# Mutating a nanobody against a DUF3244 protein

A threonine sits in a loop beside strands bearing aromatic, aliphatic and charged side chains. This surface belongs to our target, a DUF3244 domain-containing protein from Phocaeicola faecicola. The binder is a 125-residue nanobody.

Target sequence: MKKQVLFSLLFSLLTLISADAQTFFTIENNWKNTSNKDRNSPLLSIEKGQLTISSDKTIEGLCIKIKDTTGHLISQEEICLAANSPHLIPTETLSPGKYLVEIRKGDNYILGYLEK

Starting nanobody: QVQLQESGGGLVQPGGSLRLSCAASGLTSGIIFMGWFRQAPGKEREFVAMIVRSGSFTDYADSVKGRFTISRDNGKNTVYLQMDSLKPEDTAVYYCAATSDPSRGWPNVDGYDSWGQGTQVTVSS

Predicted starting complex, target first:
Amino acid sequence: MKKQVLFSLLFSLLTLISADAQTFFTIENNWKNTSNKDRNSPLLSIEKGQLTISSDKTIEGLCIKIKDTTGHLISQEEICLAANSPHLIPTETLSPGKYLVEIRKGDNYILGYLEK
Amino acid sequence: QVQLQESGGGLVQPGGSLRLSCAASGLTSGIIFMGWFRQAPGKEREFVAMIVRSGSFTDYADSVKGRFTISRDNGKNTVYLQMDSLKPEDTAVYYCAATSDPSRGWPNVDGYDSWGQGTQVTVSS
């Protein structure tokens, strides 16, 4: 009895924590560099459970798309990503599940996998 | 232009295994995803599995999870589909597919711009 109740409470707590947790993996990075010593590619990371993007260079007209795994567009934004000023990519309204995140400027792109 | 060539299809008993191969040639440097689809008689072509170029990410249709494994050969543009615990419902023509455009997603037929001619898999006693 007590073990089953404790297990149910722990499972509920893990479910709540998992609903706030998310992970991100870069699938493909096709960001062309102008110099082999420069890091021109934006960096995506999970910081304190939040998906952020940053760059050491200002990038104007950066397009960020979130799609489900079938390619259906869920959200998009176009930003000016200021140098060394991380931008929070909004994911709070996403249901738990699997997502494709596309970061694009012209022919340069990063494709990532987001699991919420 | 990318050319895809499947191999490894055949006749197998229920519970048996097969390993499919797909070799890509031509302008392969732009490939981002490779995958497998299948089409049974009278049905739509359906997603089976995919793998990214780096090999770091895979996805599967629910109906094959735990039974099928997609993999790739290092240094070659070849992907494999290991099919274990085969069922009569797995009988289909299996198609290899590749895309250089990530914008359409990977479980949809429309997301792939290169296709093989297919290899028959038949699961029958």
């Amino acid at each position: 009895m007590k073990k089953q109740v404790l297990f149910s409470l722990l499972f509920s707590l893990l479910t709540l924590i998992s609903a706030d947790a998310q992970t991100f993996f870069t699938i493909e990075n096709n960001w062309k560099n102008t110099s082999n010593k420069d890091r021109n590619s934006p960096l995506l990371s999970i910081e304190k459970g939040q998906l952020t993007i940053s760059s050491d260079k200002t990038i104007e007209g950066l397009c960020i798309k979130i799609k489900d795994t079938t390619g259906h567009l869920i959200s998009q934004e176009e930003i000016c990503l200021a140098a060394n000023s991380p931008h929070l990519i909004p994911t709070e309204t996403l249901s738990p599940g699997k997502y494709l995140v596309e970061i694009r400027k012209g022919d340069n792109y990063i494709l990532g996998y987001l699991e919420k | 232009q990318v050319q895809l060539q499947e191999s490894g299809g055949g006749l197998v008993q229920p519970g048996g295994s097969l390993r499919l191969s797909c070799a890509a040639s031509g302008l392969t440097s732009g490939i981002i995803f490779m995958g497998w689809f299948r089409q049974a008689p009278g049905k739509e072509r359906e997603f089976v599995a995919m793998i990214v170029r780096s090999g770091s990410f895979t996805d599967y249709a629910d109906s094959v999870k735990g039974r099928f494994t997609i993999s790739r050969d290092n240094g070659k543009n070849t992907v494999y589909l290991q099919m274990d615990s085969l069922k009569p419902e797995d009988t289909a023509v299996y198609y290899c597919a590749a895309t250089s455009d990530p914008s359409r997603g990977w479980p949809n037929v429309d997301g792939y711009d290169s296709w093989g001619q297919g290899t028959q898999v038949t699961v029958s006693s």

Every structure and outcome here is a model's prediction, and none comes from an experiment. Each variant is compared with the parent sequence, the best design up to that point. Numbering runs sequentially along each chain rather than following an antibody scheme, and CDR1 to CDR3 are the nanobody's binding loops.

## Variant 1: N108D

Does N108D reduce the binder's predicted hold on the target?

Result: Yes, the predicted hold is reduced, and N108 stays.

This mutation replaces a neutral amide in CDR3 with a negative charge. Neither design is placed reliably on the target, so contacts cannot explain the loss.

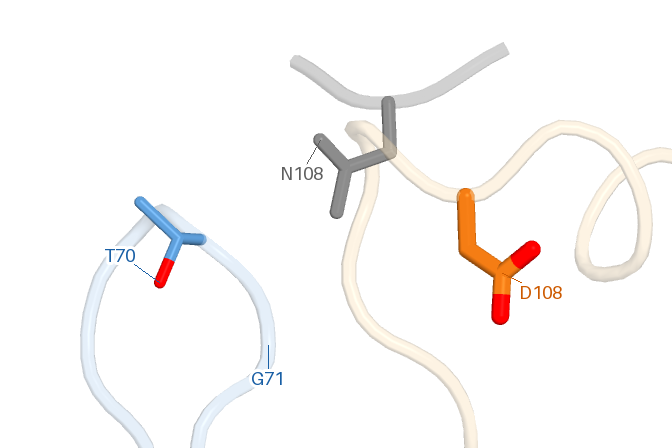
N108D is shown with target T70 and G71, with the old side chain in gray, the new one in orange and target residues in blue. Each close-up shows one of several predicted models, with close polar atoms joined by dashes; the description keeps to bonds found in a majority of the models.

## Variant 2: I32K

Does I32K leave predicted binding better or worse than in the parent sequence?

Result: Neither; predicted binding looks about equal, and I32 stays.

Unlike the parent sequence, this variant has a defined placement, in which the CDR1 lysine lies against target E28 and forms a salt bridge. The opposite charges suit each other but bring no overall gain.

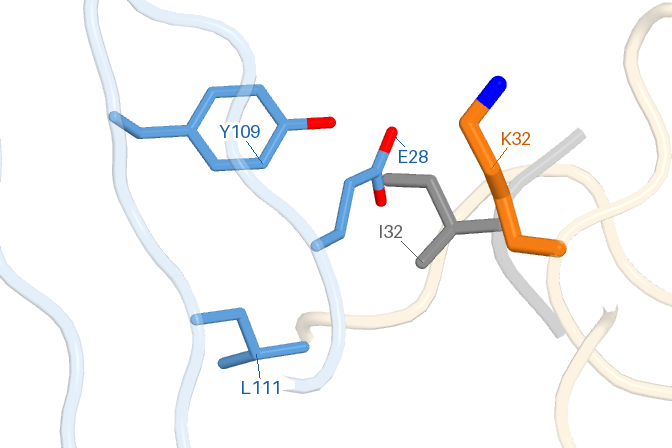
I32K is shown with target E28, Y109 and L111.

## Variant 3: W106Y

True or false: W106Y would boost predicted affinity.

Result: True, predicted affinity goes up, and W106Y is carried forward.

With tryptophan here, the binder's placement is uncertain. The CDR3 tyrosine rests against target T69, and their backbones share a hydrogen bond. Either residue could form that bond, so the smaller ring may simply let the loops approach each other.

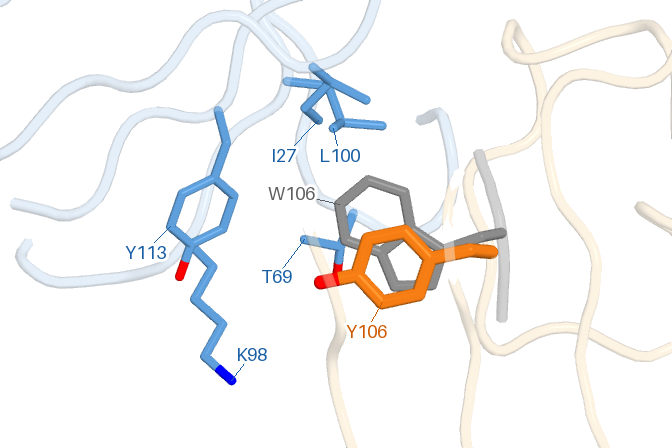
W106Y is shown with target T69, K98, L100 and Y113.

## Variant 4: S103R

What's S103R likely to do to binding?

Result: It is predicted to diminish binding, so S103 stays.

The CDR3 serine only grazes target K67 and G71, and with arginine the binder has no dependable placement. A long, positive side chain may be crowded here or repelled by the target lysine.

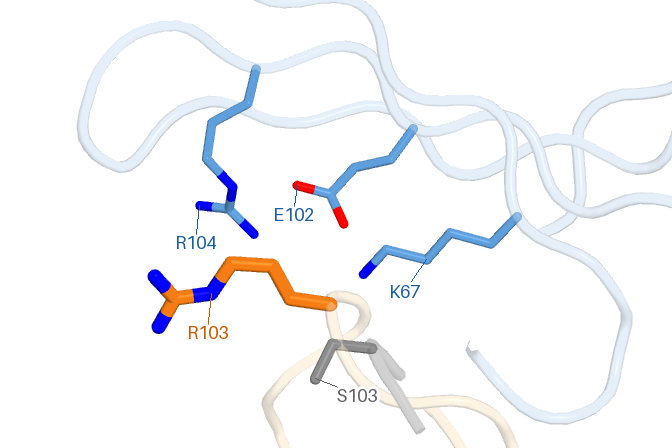
S103R is shown with target K67, E102 and R104.

## Variant 5: P107R

What does P107R do to the strength of the complex?

Result: It greatly strengthens the modelled complex and joins the parent sequence.

Both residues at this CDR3 position lean on target T69, but arginine adds a hydrogen bond between the backbones. Proline lacks a backbone NH and restricts loop shape, so removing it may explain the gain, despite the like charge of target K98 nearby. Elsewhere, binder F33 replaces F57 against target I27, and binder D59 meets target K98.

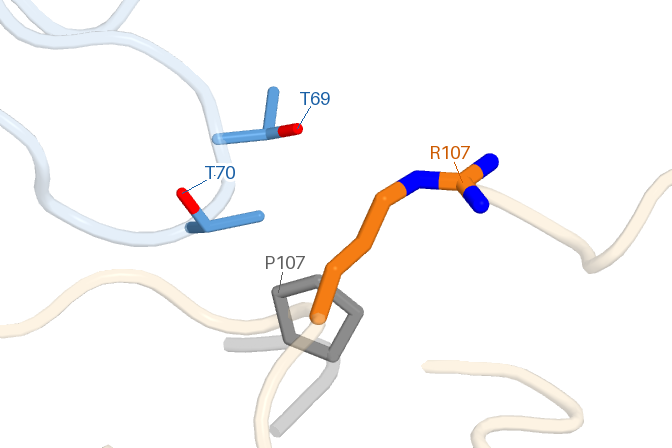
P107R is shown with target T69 and T70.

## Variant 6: P102T and Y106D

Do P102T and Y106D loosen the binder's hold?

Result: Yes, the predicted hold is far weaker, and both are dropped.

In the parent CDR3, P102 lies against target Y109, while Y106 covers target T69 and L100. The variant has no reliable placement. Putting a short acid where a ring meets leucine is a plausible cause, though this pair cannot separate the two effects.

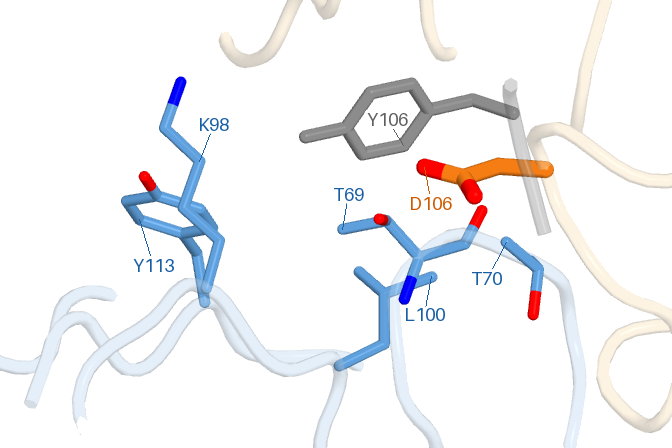
Y106D is shown with target T69, K98, L100 and Y113.

## Variant 7: V52N and S56T

Is binding better or worse with V52N and S56T?

Result: Predicted binding is better, and both are carried forward.

In CDR2, N52 keeps valine's contact with target I27 and adds a hydrogen bond to its backbone. T56, with an extra methyl group, settles against target F25, which serine only brushes. Binder I32 also gains contact with target E28, and binder F57 returns to target I27. Either mutation, or both, may be responsible.

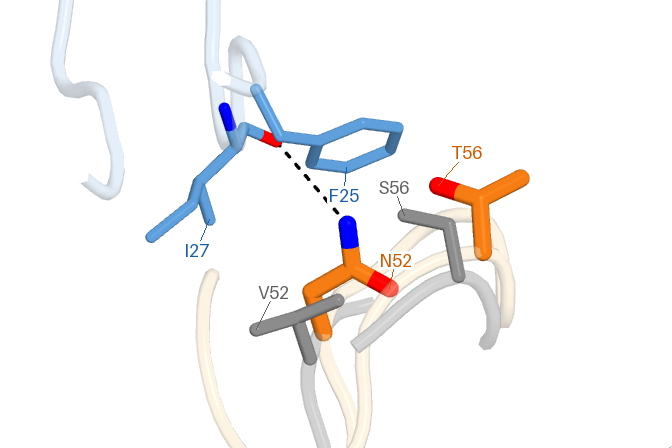
V52N and S56T are shown with target F25 and I27.

## Variant 8: F57W and Y106A

True or false: F57W with Y106A would raise affinity.

Result: False; predicted affinity falls sharply, and neither is kept.

F57 in CDR2 nestles among target F25, I27 and Y113, while Y106 in CDR3 covers target T69 and L100. After mutation, the binder's position is uncertain. Tryptophan may be too large for the first patch, alanine too small for the second, or both.

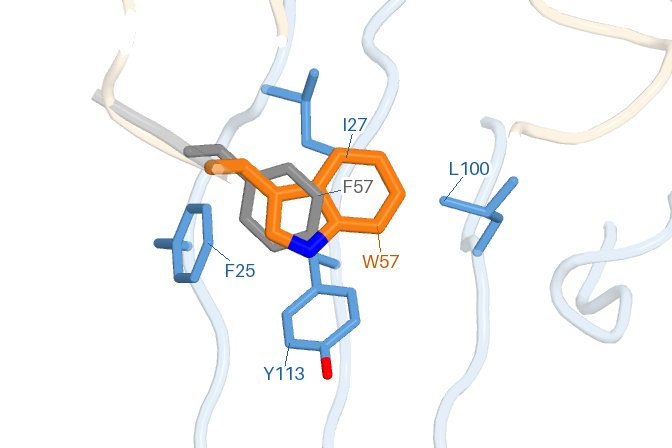
F57W is shown with target F25, I27, L100 and Y113.

## Variant 9: S103G

What is the likely effect of S103G on binding?

Result: Essentially none is predicted, so S103 stays.

Serine and glycine both hydrogen-bond to target K67 through the CDR3 backbone. This suggests that the serine side chain contributes little.

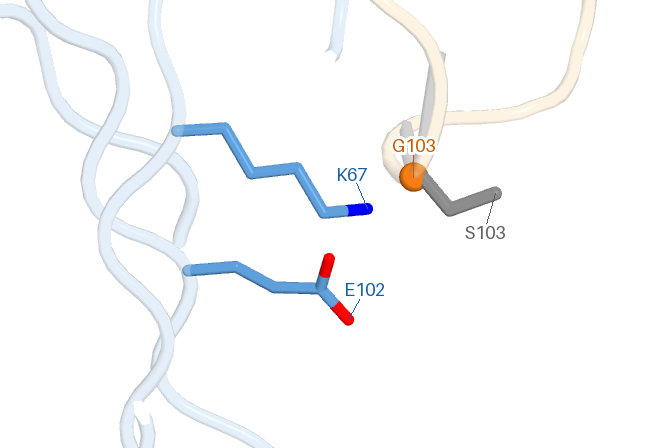
S103G is shown with target K67 and E102.

## Variant 10: I31A and G111S

What do I31A and G111S do to the strength of the complex?

Result: They strengthen the modelled complex, and both are carried forward.

Neither position 31 in CDR1 nor 111 in CDR3 touches the target consistently, before or after. Contacts do not explain the gain, although an effect on loop shape is possible.

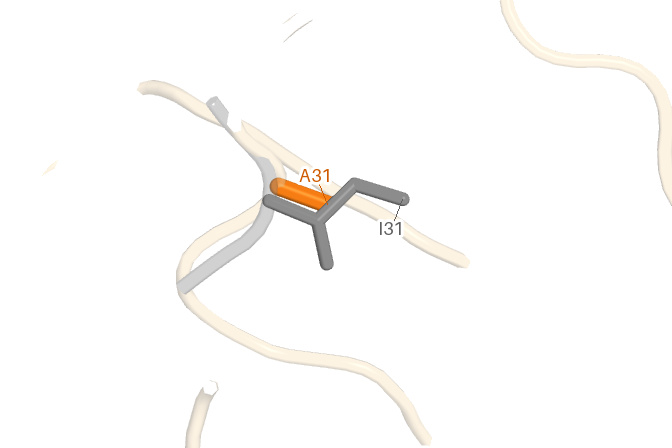
I31A is shown with no target residue close enough to be drawn.

## Variant 11: F57K and R107N

Do F57K and R107N reduce the binder's hold?

Result: Yes, the predicted hold is greatly reduced, and both are dropped.

In CDR2, K57 still meets target Y113 but loses target F25 and I27, a hydrophobic patch that probably suits a charge poorly. In CDR3, N107 hydrogen-bonds to target T69 but loses the backbone pairing and the contact with target T70. Binder N52 and N108 also lose their hydrogen bonds to the target backbone. Removing the like charge near target K98 does not compensate.

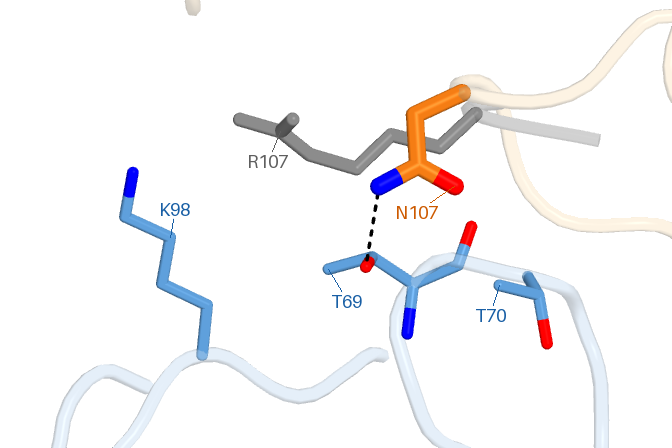
R107N is shown with target T69, T70 and K98.

## Variant 12: D59E and Y106F

Do D59E and Y106F leave binding better or worse?

Result: Predicted binding is far worse, and neither is kept.

E59 in CDR2 keeps the salt bridge to target K98 and adds a hydrogen bond to target Y113. F106 in CDR3 retains tyrosine's contacts with target T69 and L100. These contacts leave the loss unexplained; the longer acid or the missing hydroxyl could be responsible.

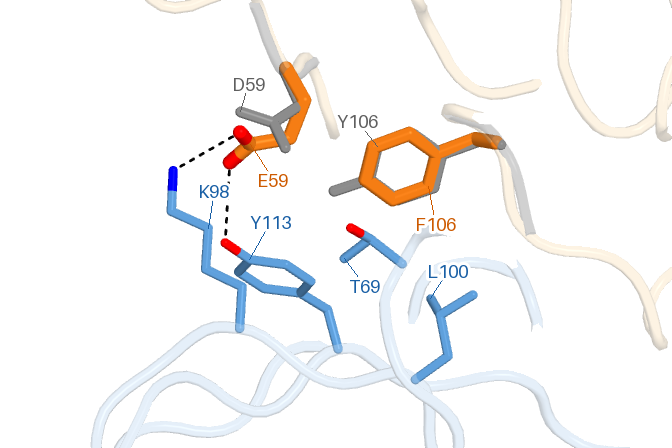
D59E and Y106F are shown with target T69, K98, L100 and Y113.

## Variant 13: G105T

True or false: G105T would boost affinity.

Result: False; predicted affinity drops steeply, so G105 stays.

The CDR3 glycine skims the target loop and target L100. Threonine presses against target K67, T69, G71 and L100 and hydrogen-bonds to the loop's backbone, while binder I32 leaves target E28. Despite the added contacts, the turn may need glycine's small size or backbone freedom.

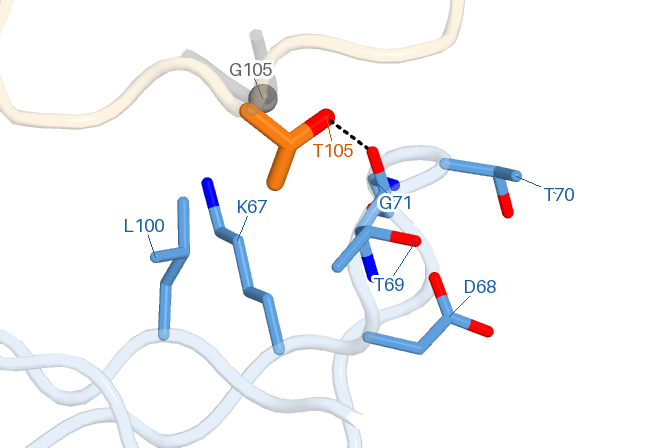
G105T is shown with target K67, T69, G71 and L100.

## Variant 14: R53K and F57M

What are R53K and F57M likely to do to binding?

Result: They are predicted to diminish it, and both are dropped.

In CDR2, K53 preserves the salt bridge to target E28, and M57 still meets target F25, I27 and Y113. However, binder N52 and N108 lose their hydrogen bonds to the backbone of target I27 and T70, respectively. Similar chemistry in a different shape may shift how the binder sits.

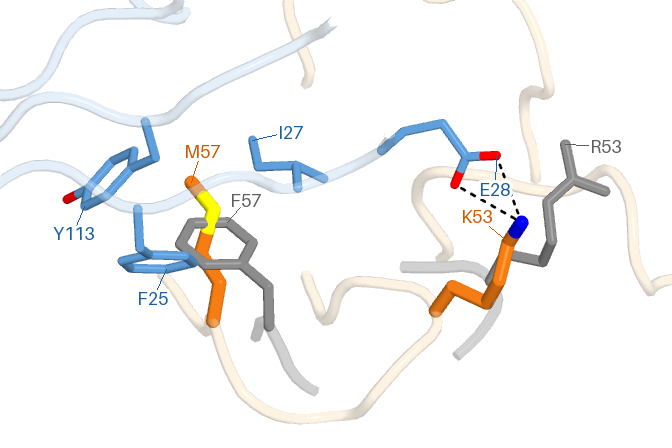
R53K and F57M are shown with target F25, I27, E28 and Y113.

## Variant 15: S103I

How does S103I affect the strength of the complex?

Result: It weakens the modelled complex, so S103 stays.

Isoleucine keeps the CDR3 backbone bond to target K67 and adds contact with target E102, Y109 and L111. Meanwhile, binder P102 shifts from target Y109 to L111, and binder I32 and N52 lose packing contacts. As with arginine, bulk here may displace other parts of the interface.

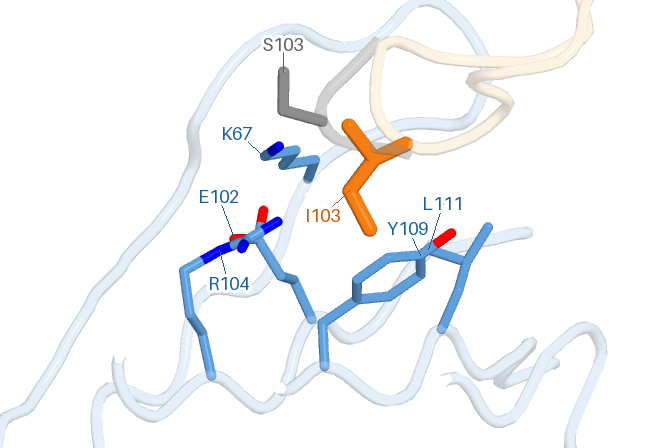
S103I is shown with target K67, E102, Y109 and L111.

## Variant 16: P102T

Does P102T alone reduce the binder's hold?

Result: Yes, the predicted hold is reduced, and P102 stays.

Threonine keeps the contact with target Y109 and adds a hydrogen bond to target R104, so contacts do not account for the loss. Proline's rigidity may help shape CDR3. The larger fall in variant 6 suggests that Y106D adds harm of its own, although the parent sequences differ.

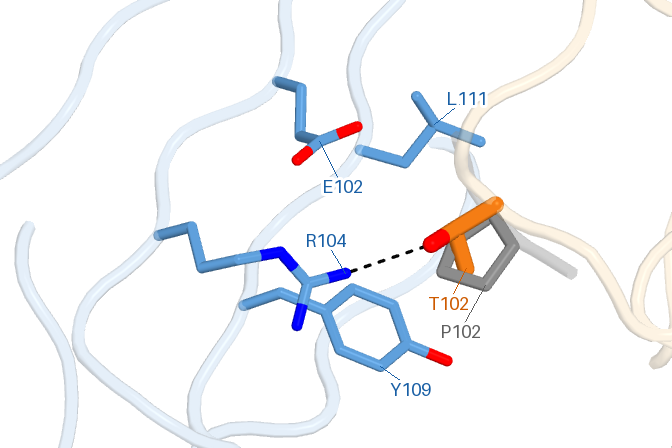
P102T is shown with target E102, R104, Y109 and L111.

## Variant 17: R53V

Does R53V leave binding better or worse?

Result: Predicted binding is worse, and R53 stays.

The CDR2 arginine forms a salt bridge with target E28, which the short, uncharged valine scarcely reaches. Losing that charge pair probably explains the decline.

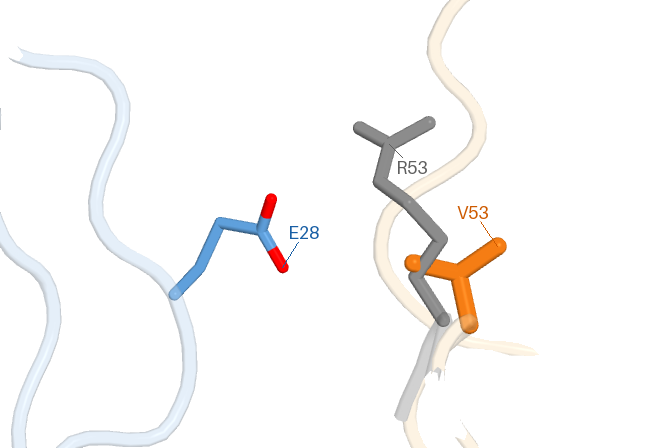
R53V is shown with target E28.

## The overall best design

Variant 10 is the best design, with predicted binding far better than at the start. It carries I31A, V52N, S56T, W106Y, P107R and G111S.

Final nanobody: QVQLQESGGGLVQPGGSLRLSCAASGLTSGAIFMGWFRQAPGKEREFVAMINRSGTFTDYADSVKGRFTISRDNGKNTVYLQMDSLKPEDTAVYYCAATSDPSRGYRNVDSYDSWGQGTQVTVSS

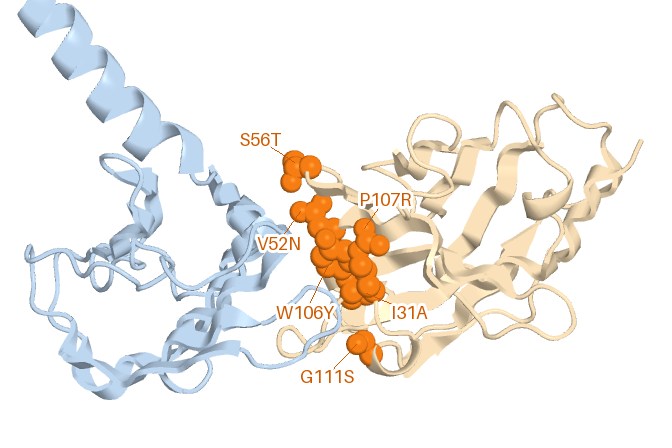
The whole final complex is shown with the target in pale blue, the binder in pale orange and side chains that differ from the start as orange spheres.

## What this target wants from a binder

The predictions favor a CDR3 that pairs its backbone with target T69, using tyrosine at 106 and arginine at 107. The tyrosine also covers target L100, and binder N108 hydrogen-bonds to the backbone of target T70. Earlier in CDR3, they favor proline at 102, a small residue at 103 and glycine at 105.

Along the target strands, the favored design sets F33 and F57 around target I27, with N52 bonding to that residue's backbone. Binder R53 and D59 supply opposite charges for target E28 and K98. The preferences at binder positions 52, 57 and 59 are less certain because they rest on paired mutations.

The predictions argue against bulk at binder positions 103 and 105, proline at 107 and losing the positive charge at 53. Every variant that replaces F57 or Y106 also fares worse, even with similar side chains. Extra contacts alone are a poor guide to predicted binding at this site.